# Minibinder mutations against RNA polymerase subunit sigma-70 from Ruminococcus sp.

Target sequence: MLTVNDEAIITLFERRSEQGIAEATRAYGSLLRSIARHILRDDRDAEECVSDTMLKAWNTIPPAKPVYFSAYLAKITRNLALNRWNADHAQMRGSGEIPLVLEELAECIPSGERTDQVLDKMAFAESLEQFLSTIPPLHRGVFMRRYFSMMPVRDIAEALEINENTVKSILKRTRAKLEQHLEKEKLL

Starting binder: MSERERRRAIFAQVRAHYKAEIRAKAEELKRKVERGERVSKRELVDLIQAALEVPFIDEVEEEED

Predicted structure:
């Protein structure tokens, strides 16, 4: 299937026609619900998130002119769902969790000239996908929850039904493997 | 086309779009290097997080199947 006529839908948004929302929902509503449900684990919350996605797109187009409309909507949904998840759990994490997560990831990245070489050798997205394919599914799930979903260690442990020390051990080992992978890409 | 096939086509399309956007972001950083500028660790962290959108959408699709 080719892309739904995204340009026609975007034009409806630009002309402030509410039919644009109806067409976007018809074309992409199921995708967006799947994304929101995956994060929020609640069908009611997922439907609210999809509605909020359409409102956000309505308020940003114009002047936004997305090249990839489905990805644009998917990113809005993902961000709203994560923000809702984080707000629901903010008291449990404390206000400093996000900087800690980003610092942990930053420790894996080569410094200076090595950083430049990583960008030169292969498509970065494909390299990261290759890395993730080499680690066990459990470790990949922990990594994604920590560094994509920004979850505290305790919440990851609860979601995966393993203890916090196991989560911490997996994160440490997986970060070490990532650092090694990025250094290897530089040498090759 | 069945609804299952349409759904799979939409996920494949989103995945392809994410990859294209991530590649464009990586090329923007590469041009920065070619001008003699350094890429910060923060910029690379941002790129890694953006690239994680691809395995994320794969997980969403697998869960729905």
């Amino acid at each position: 299937m080719l892309t739904v006529n995204d340009e026609a839908i975007i034009t409806l948004f630009e002309r402030r026609s509410e039919q644009g929302i109806a067409e976007a929902t018809r074309a992409y509503g199921s995708l967006l619900r799947s994304i929101a449900r995956h994060i929020l684990r609640d069908d009611r919350d997922a439907e609210e998130c999809v509605s909020d996605t359409m409102l956000k797109a309505w308020n940003t187009i114009p002047p936004a002119k997305p090249v990839y409309f489905s990805a644009y909507l998917a990113k809005i949904t993902r961000n709203l769902a994560l923000n809702r998840w984080n707000a629901d759990h903010a008291q449990m994490r404390g206000s400093g969790e996000i900087p800690l997560v980003l610092e942990e990831l930053a420790e894996c990245i080569p410094s200076g000239e090595r950083t430049d070489q990583v960008l030169d050798k292969m498509a970065f997205a494909e390299s990261l996908e290759q890395f993730l394919s080499t680690i066990p599914p459990l470790h990949r799930g922990v990594f994604m929850r920590r560094y994509f979903s920004m979850m505290p260690v305790r919440d990851i442990a609860e979601a995966l039904e393993i203890n916090e020390n196991t989560v911490k051990s997996i994160l440490k080992r997986t970060r070490a493997k990532l650092e090694q992978h990025l250094e290897k890409e530089k040498l090759l | 086309m069945s609804e299952r096939e349409r759904r799979r086509a939409i996920f494949a399309q989103v995945r392809a779009h994410y990859k294209a956007e991530i590649r464009a972001k990586a090329e923007e950083l590469k041009r920065k290097v070619e001008r003699g500028e350094r890429v910060s660790k923060r910029e690379l962290v941002d790129l890694i997080q953006a690239a994680l959108e691809v395995p994320f959408i794969d997980e969403v699709e697998e869960e729905e199947d």

All structures and binding outcomes described here come from a predictive model rather than from measurement.

## Tyrosine in place of Glu21, histidine in place of Leu52

This mutant scores below the starting binder, which remains the running best. On the binder's first helix, Tyr21 keeps glutamate's contact with target Tyr68 but loses its salt bridge to Lys75. On the second helix, His52 stays among target Phe143, Met144 and Phe148, but exchanges Leu128 and Tyr147 for Leu132. A polar ring probably suits this hydrophobic pocket poorly, though either mutation could be responsible.

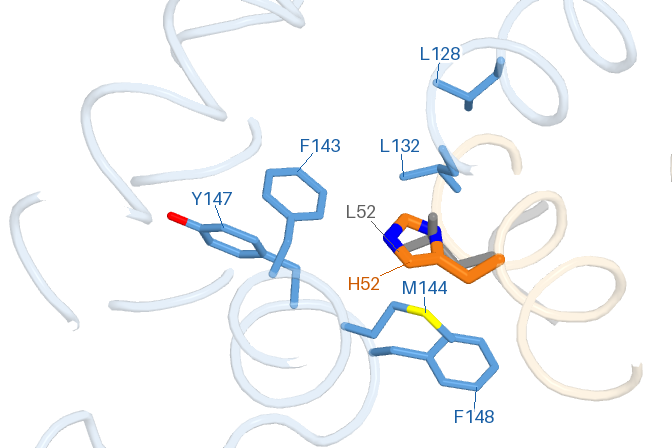
Histidine (orange) in place of binder Leu52 (gray), with target residues including Phe143, Met144 and Phe148 in blue. Here and below, any dashes link polar atoms that lie close in one sampled model; the text follows the consensus of the predictions, so the two can differ.

## Tryptophan in place of Tyr18, glutamine in place of Ala26, tryptophan in place of Leu44

The modelled interface improves, and this mutant becomes the running best. Where tyrosine rested on target Ala71, Trp18 hydrogen-bonds to that residue's backbone and lies against Ala74 and Lys75. Gln26, also on the first helix, reaches the backbone of target Met122 and leans on Phe124, which alanine only grazed. On the second helix, Trp44 keeps target Thr115 and Leu119 while trading Ile109 for Val118. The larger side chains plausibly fill space and add hydrogen bonds, but their contributions cannot be separated.

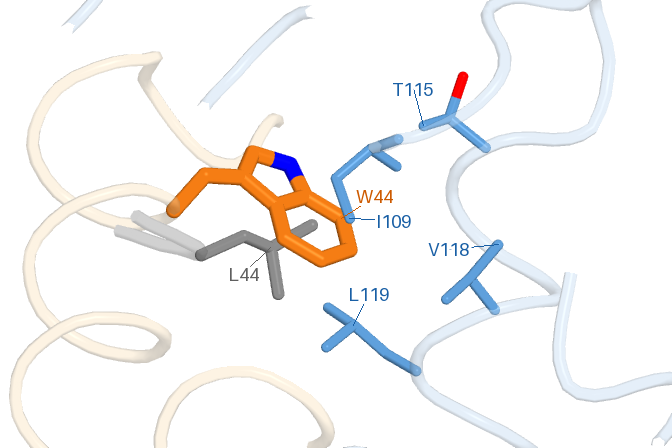
Tryptophan in place of binder Leu44, beside target Ile109, Thr115, Val118 and Leu119.

## Leucine in place of Glu21, proline in place of Gln49, isoleucine in place of Glu63

A large predicted loss follows. Leu21 gives up the salt bridge to target Lys75, and Ile63, near the binder's C-terminus, loses polar bonds to target His38 and Arg41. Pro49 forfeits glutamine's contact with target Leu105 and its hydrogen bond to the Tyr147 backbone. Lacking a backbone NH, proline may also distort the second helix.

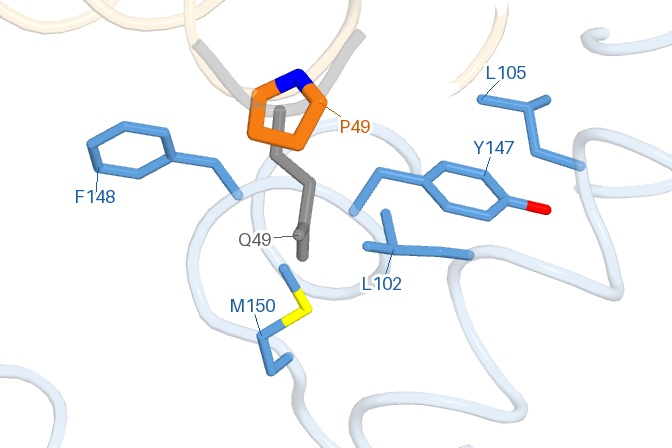
Proline in place of binder Gln49, near target Leu102, Leu105 and Tyr147.

## Isoleucine in place of Phe56, glutamine in place of Glu62

The mutant ranks lower than the running best. From the second helix, Phe56 spans target Ile35, His38, Ile39 and Phe148. The smaller Ile56 picks up Met144 but lets go of Ile35 and Ile39, suggesting that this recess needs the ring's reach. Binder position 62 has no lasting target contact in either form.

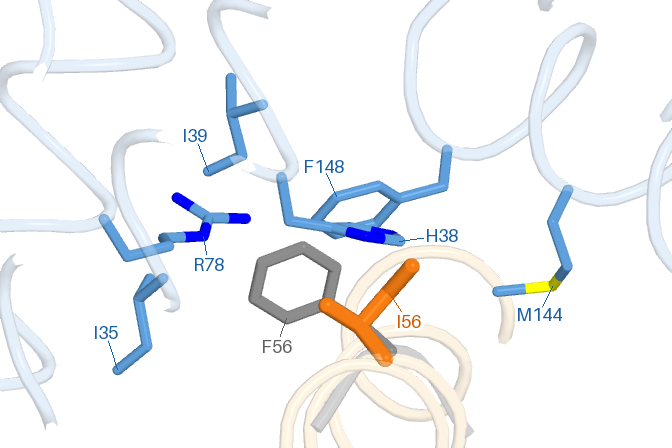
Isoleucine in place of binder Phe56, among target Ile35, His38, Ile39, Met144 and Phe148.

## Isoleucine in place of Val54, isoleucine in place of Pro55

The prediction is essentially unchanged, so neither mutation is kept. Both second-helix positions preserve their hydrophobic character and their partners: Ile54 lies against target Glu129, while Ile55 retains Leu132 and Met144 and adds Glu129.

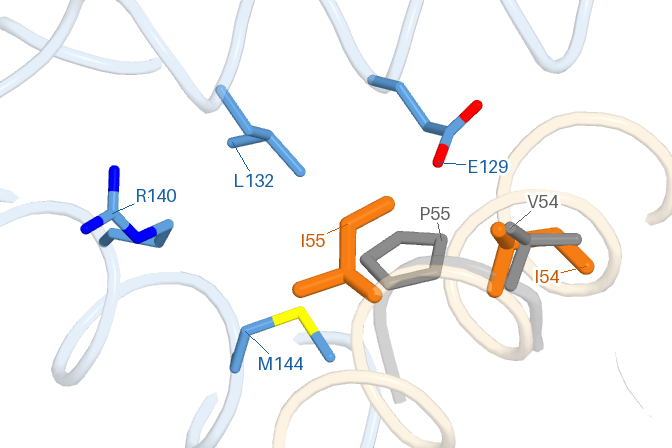
Isoleucines in place of binder Val54 and Pro55, beside target Glu129, Leu132 and Met144.

## Leucine in place of Gln26, glycine in place of Gln49, glutamine in place of Ala51

By the model, this mutant is much less likely to bind. Leu26 cannot hydrogen-bond to the target Met122 backbone and moves from Phe124 to Glu126. Gly49 loses target Leu105 and Tyr147, and its flexibility may weaken the second helix. Gln51 gains a hydrogen bond to the target Ala125 backbone, but altered contacts at binder Ile22, Val33 and Trp44 suggest a wider disturbance.

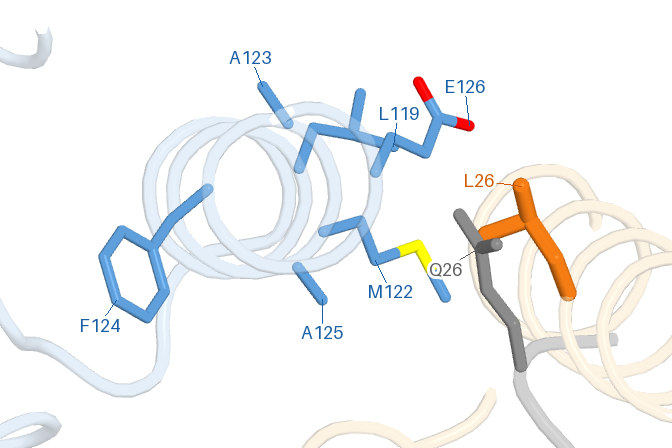
Leucine in place of binder Gln26, near target Met122, Phe124 and Glu126.

## Arginine in place of Lys30, aspartate in place of Glu53

This mutant scores above the running best and replaces it. Arg30, on the first helix, lies against target Asp120 as lysine did. Asp53, on the second, keeps glutamate's salt bridges to target Lys75 and Arg78, though it no longer packs against Lys75. Both mutations conserve a charge that complements the target, and the contacts do not explain the gain.

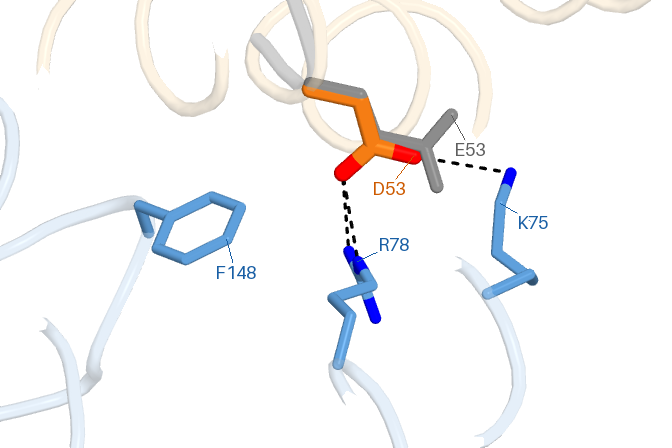
Aspartate in place of binder Glu53, facing target Lys75 and Arg78.

## Leucine in place of Val39, phenylalanine in place of Val60

The modelled interface deteriorates sharply. In the binder's connecting loop, Leu39 loses valine's already faint contact with target Asp116 and Leu119. Phe60 meets the same target Ser34, Ile35 and His38 as valine, but neighboring binder residues Glu59, Glu63 and Glu64 each lose a polar bond. The bulky ring may push the end of the second helix out of position.

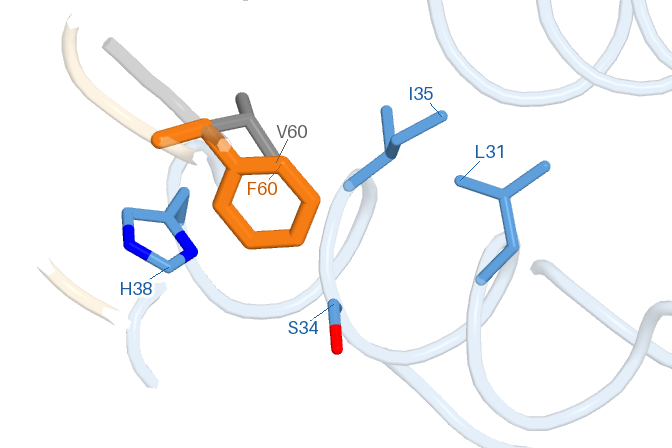
Phenylalanine in place of binder Val60, against target Ser34, Ile35 and His38.

## Leucine in place of Ile10, glutamate in place of Leu47, glutamine in place of Glu64

The outcome is a predicted loss. On the first helix, Leu10 keeps target Tyr28 and Leu31 and adds Leu2. On the second, Glu47 puts a charge where leucine covered target Phe124, and largely loses that contact. Gln64 still hydrogen-bonds to target Ser34 but cannot form the salt bridge to Arg37. Either of these last two mutations could account for the decline.

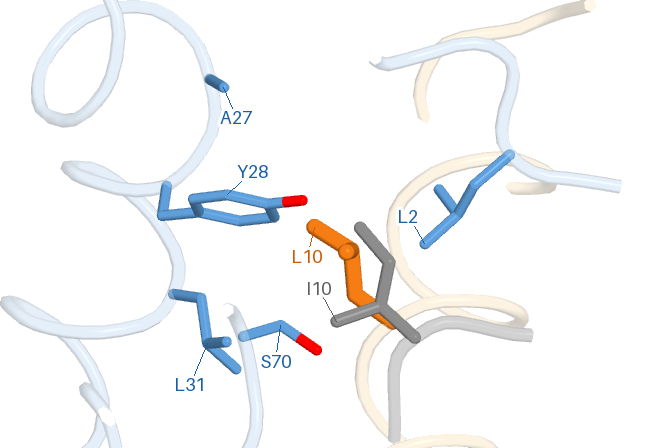
Leucine in place of binder Ile10, near target Leu2, Tyr28 and Leu31.

## Glutamate in place of Ala9, glutamate in place of Arg23, glutamine in place of Glu59

The mutant ranks level with the running best and is set aside. Binder position 9 remains off the interface. Glu23, on the first helix, swaps a salt bridge with target Glu126 for contact with Ala123, and Gln59 loses a hydrogen bond to target His38. Neither bond appears essential.

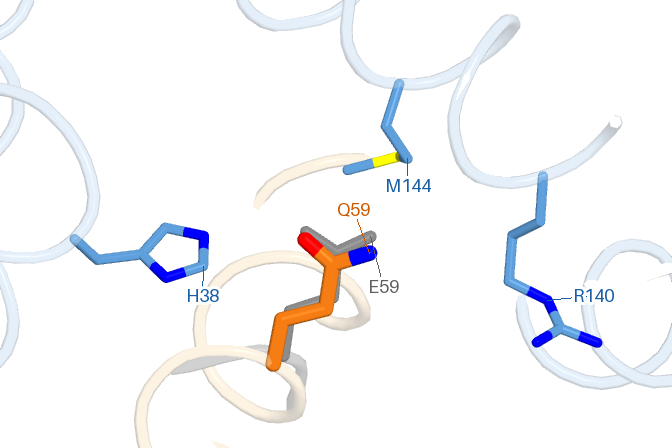
Glutamine in place of binder Glu59, near target His38 and Met144.

## Tyrosine in place of Lys19, isoleucine in place of Val60

This pair scores below the running best. On the first helix, Tyr19 replaces a salt bridge to target Glu129 with a hydrogen bond, and rests on Ala125 and Glu126. Ile60 keeps valine's partners, but binder Glu63 loses its bridge to target Arg41, as it did with Phe60. Crowding at position 60 and the missing charge at 19 are both plausible causes.

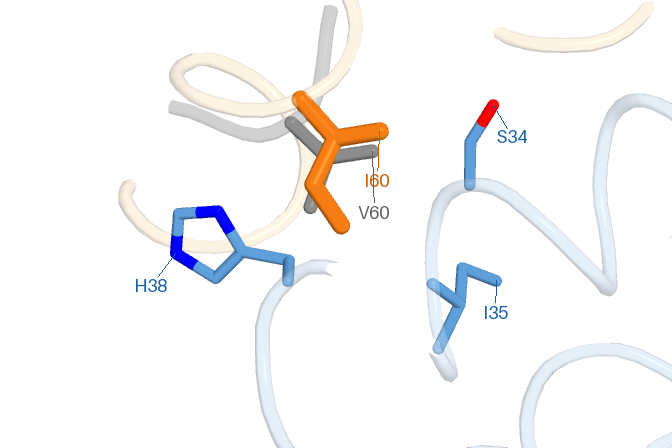
Isoleucine in place of binder Val60, against target Ser34, Ile35 and His38.

## Arginine in place of Trp18, valine in place of Leu47

The model makes this mutant less likely to bind. Arg18 abandons tryptophan's contacts with target Ala71, Ala74 and Lys75 and brings a positive charge close to Arg78, while binder Glu21 loses its salt bridge. Val47 still touches target Phe124, so repulsion and lost packing at position 18 seem the likelier explanation.

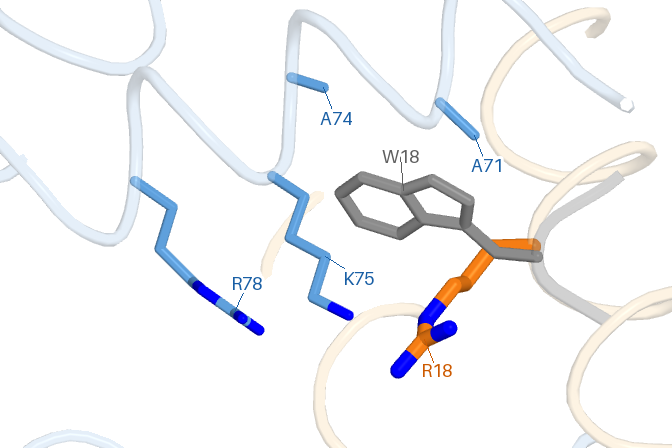
Arginine in place of binder Trp18, near target Ala71, Ala74, Lys75 and Arg78.

## Methionine in place of Gln13, glutamate in place of Arg38

There is no clear predicted gain or loss, and the running best stands. Met13, on the first helix, cannot keep glutamine's hydrogen bond to target Ser70, apparently at little cost. Binder loop position 38 makes no stable target contact with either charge.

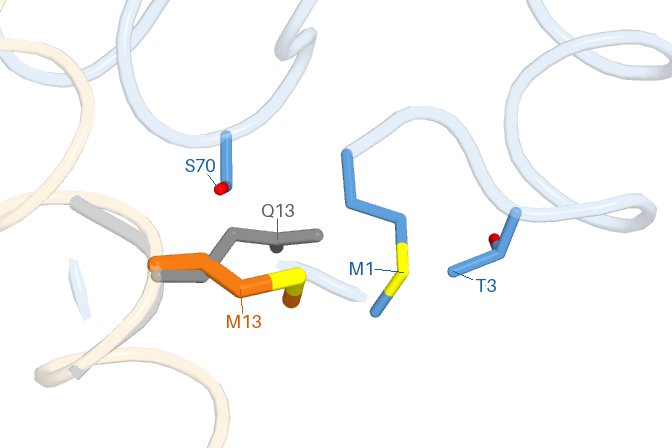
Methionine in place of binder Gln13, near target Ser70.

## Methionine in place of Leu29, alanine in place of Val33

This mutant scores alongside the running best and is not retained. Late in the first helix, Met29 still meets target Leu119 and Ala33 still meets Asp116, suggesting some latitude in nonpolar side-chain size.

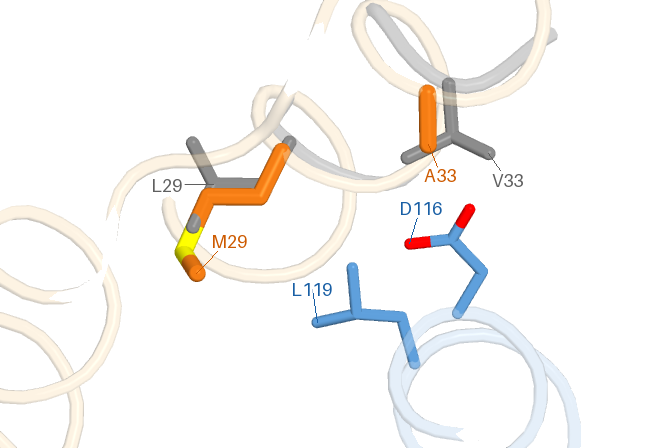
Methionine in place of binder Leu29 and alanine in place of Val33, beside target Asp116 and Leu119.

## Isoleucine in place of Val14, phenylalanine in place of Val39, methionine in place of Ile48

The modelled interface holds steady, and the mutations are dropped. Ile14 adds target Ala71 to valine's contacts, Phe39 settles on target Leu119, and Met48 extends beyond target Leu105 and Phe124 to Leu178. Binder Trp44 and Leu52 lose target Val118 and Phe143, respectively, which may offset the added packing.

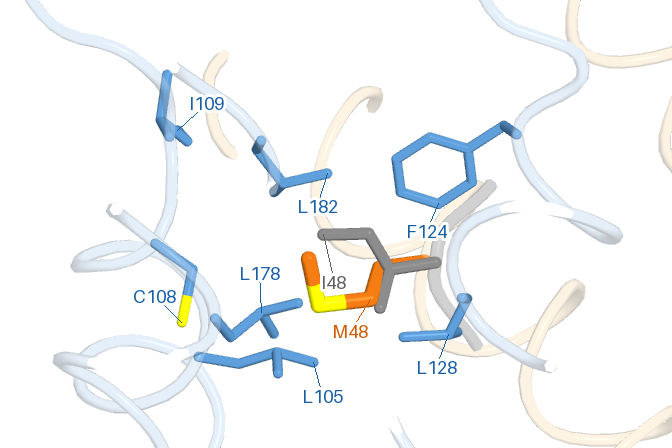
Methionine in place of binder Ile48, among target Leu105, Phe124 and Leu178.

## Leucine in place of Gln49, leucine in place of Ile57

The ranking barely moves, leaving the running best in place. Leu49 packs against target Leu105 and Met150, which glutamine only brushes in the running best, while Leu57 loosens its hold on target Ile35. Leucine favors helices, so its tolerance at 49 fits the idea that proline and glycine disturb the binder's backbone.

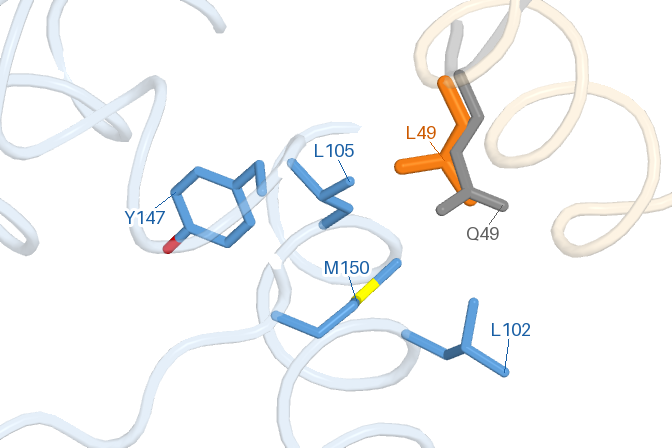
Leucine in place of binder Gln49, beside target Leu105 and Met150.

## Methionine in place of Arg23, isoleucine in place of Leu29, aspartate in place of Glu63

By the model, this mutant is about as likely to bind as the running best, and it is not kept. Met23 trades the salt bridge with target Glu126 for contact with Ala123, and Ile29 stays on target Leu119. The shorter Asp63 keeps its hydrogen bond to target His38 but loses Arg41. That bridge alone is therefore unlikely to explain the earlier losses in which it breaks.

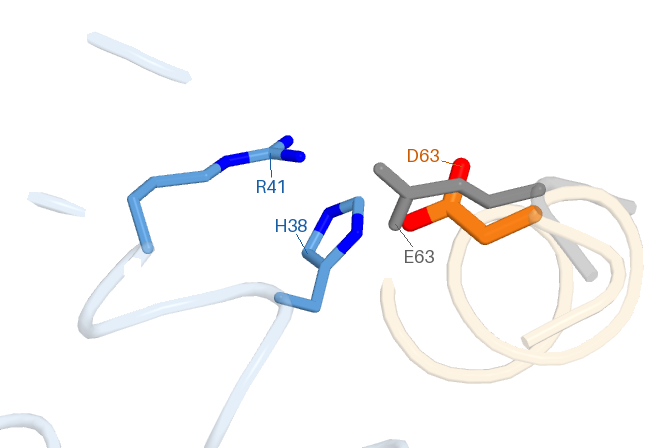
Aspartate in place of binder Glu63, near target His38 and Arg41.

## The overall best design

The best design carries Trp18, Gln26, Arg30, Trp44 and Asp53. It ranks far higher than the starting binder, and its interface is predicted with confidence.

Final binder: MSERERRRAIFAQVRAHWKAEIRAKQEELRRKVERGERVSKREWVDLIQAALDVPFIDEVEEEED

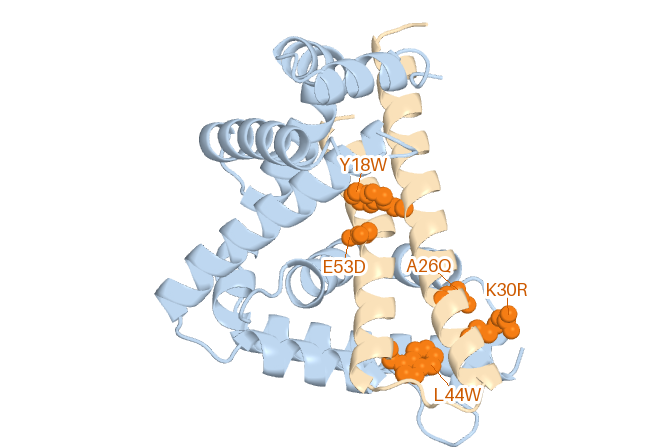
The final complex, with the target pale blue, the binder pale orange and side chains that differ from the start as orange spheres.

## What the predictions favor

Because mutations are tested in groups, these preferences are inferences. The predictions favor a hydrophobic face on the binder's second helix: Trp44 against target Val118 and Leu119, Leu47 and Ile48 on Phe124, Leu52 in the Phe143 and Phe148 pocket, and Phe56 reaching Ile35 and Ile39. A compact valine suits binder position 60. On the first helix, they favor Trp18 and Gln26, which combine packing with hydrogen bonds to the target backbone.

Favored charges complement the target: binder Glu21 and Asp53 face its Lys75 and Arg78 patch, Lys19 faces Glu129, Arg30 lies by Asp120, and Glu64 faces Arg37. Binder positions 13, 23, 29, 33 and 59 appear more forgiving.

The features to avoid, each seen in lower-ranking mutants, are proline or glycine at binder position 49, polar side chains at 47 or 52, a positive charge at 18, leucine at 26, loss of charge at 19, 21 or 64, a smaller residue at 56 and extra bulk at 60.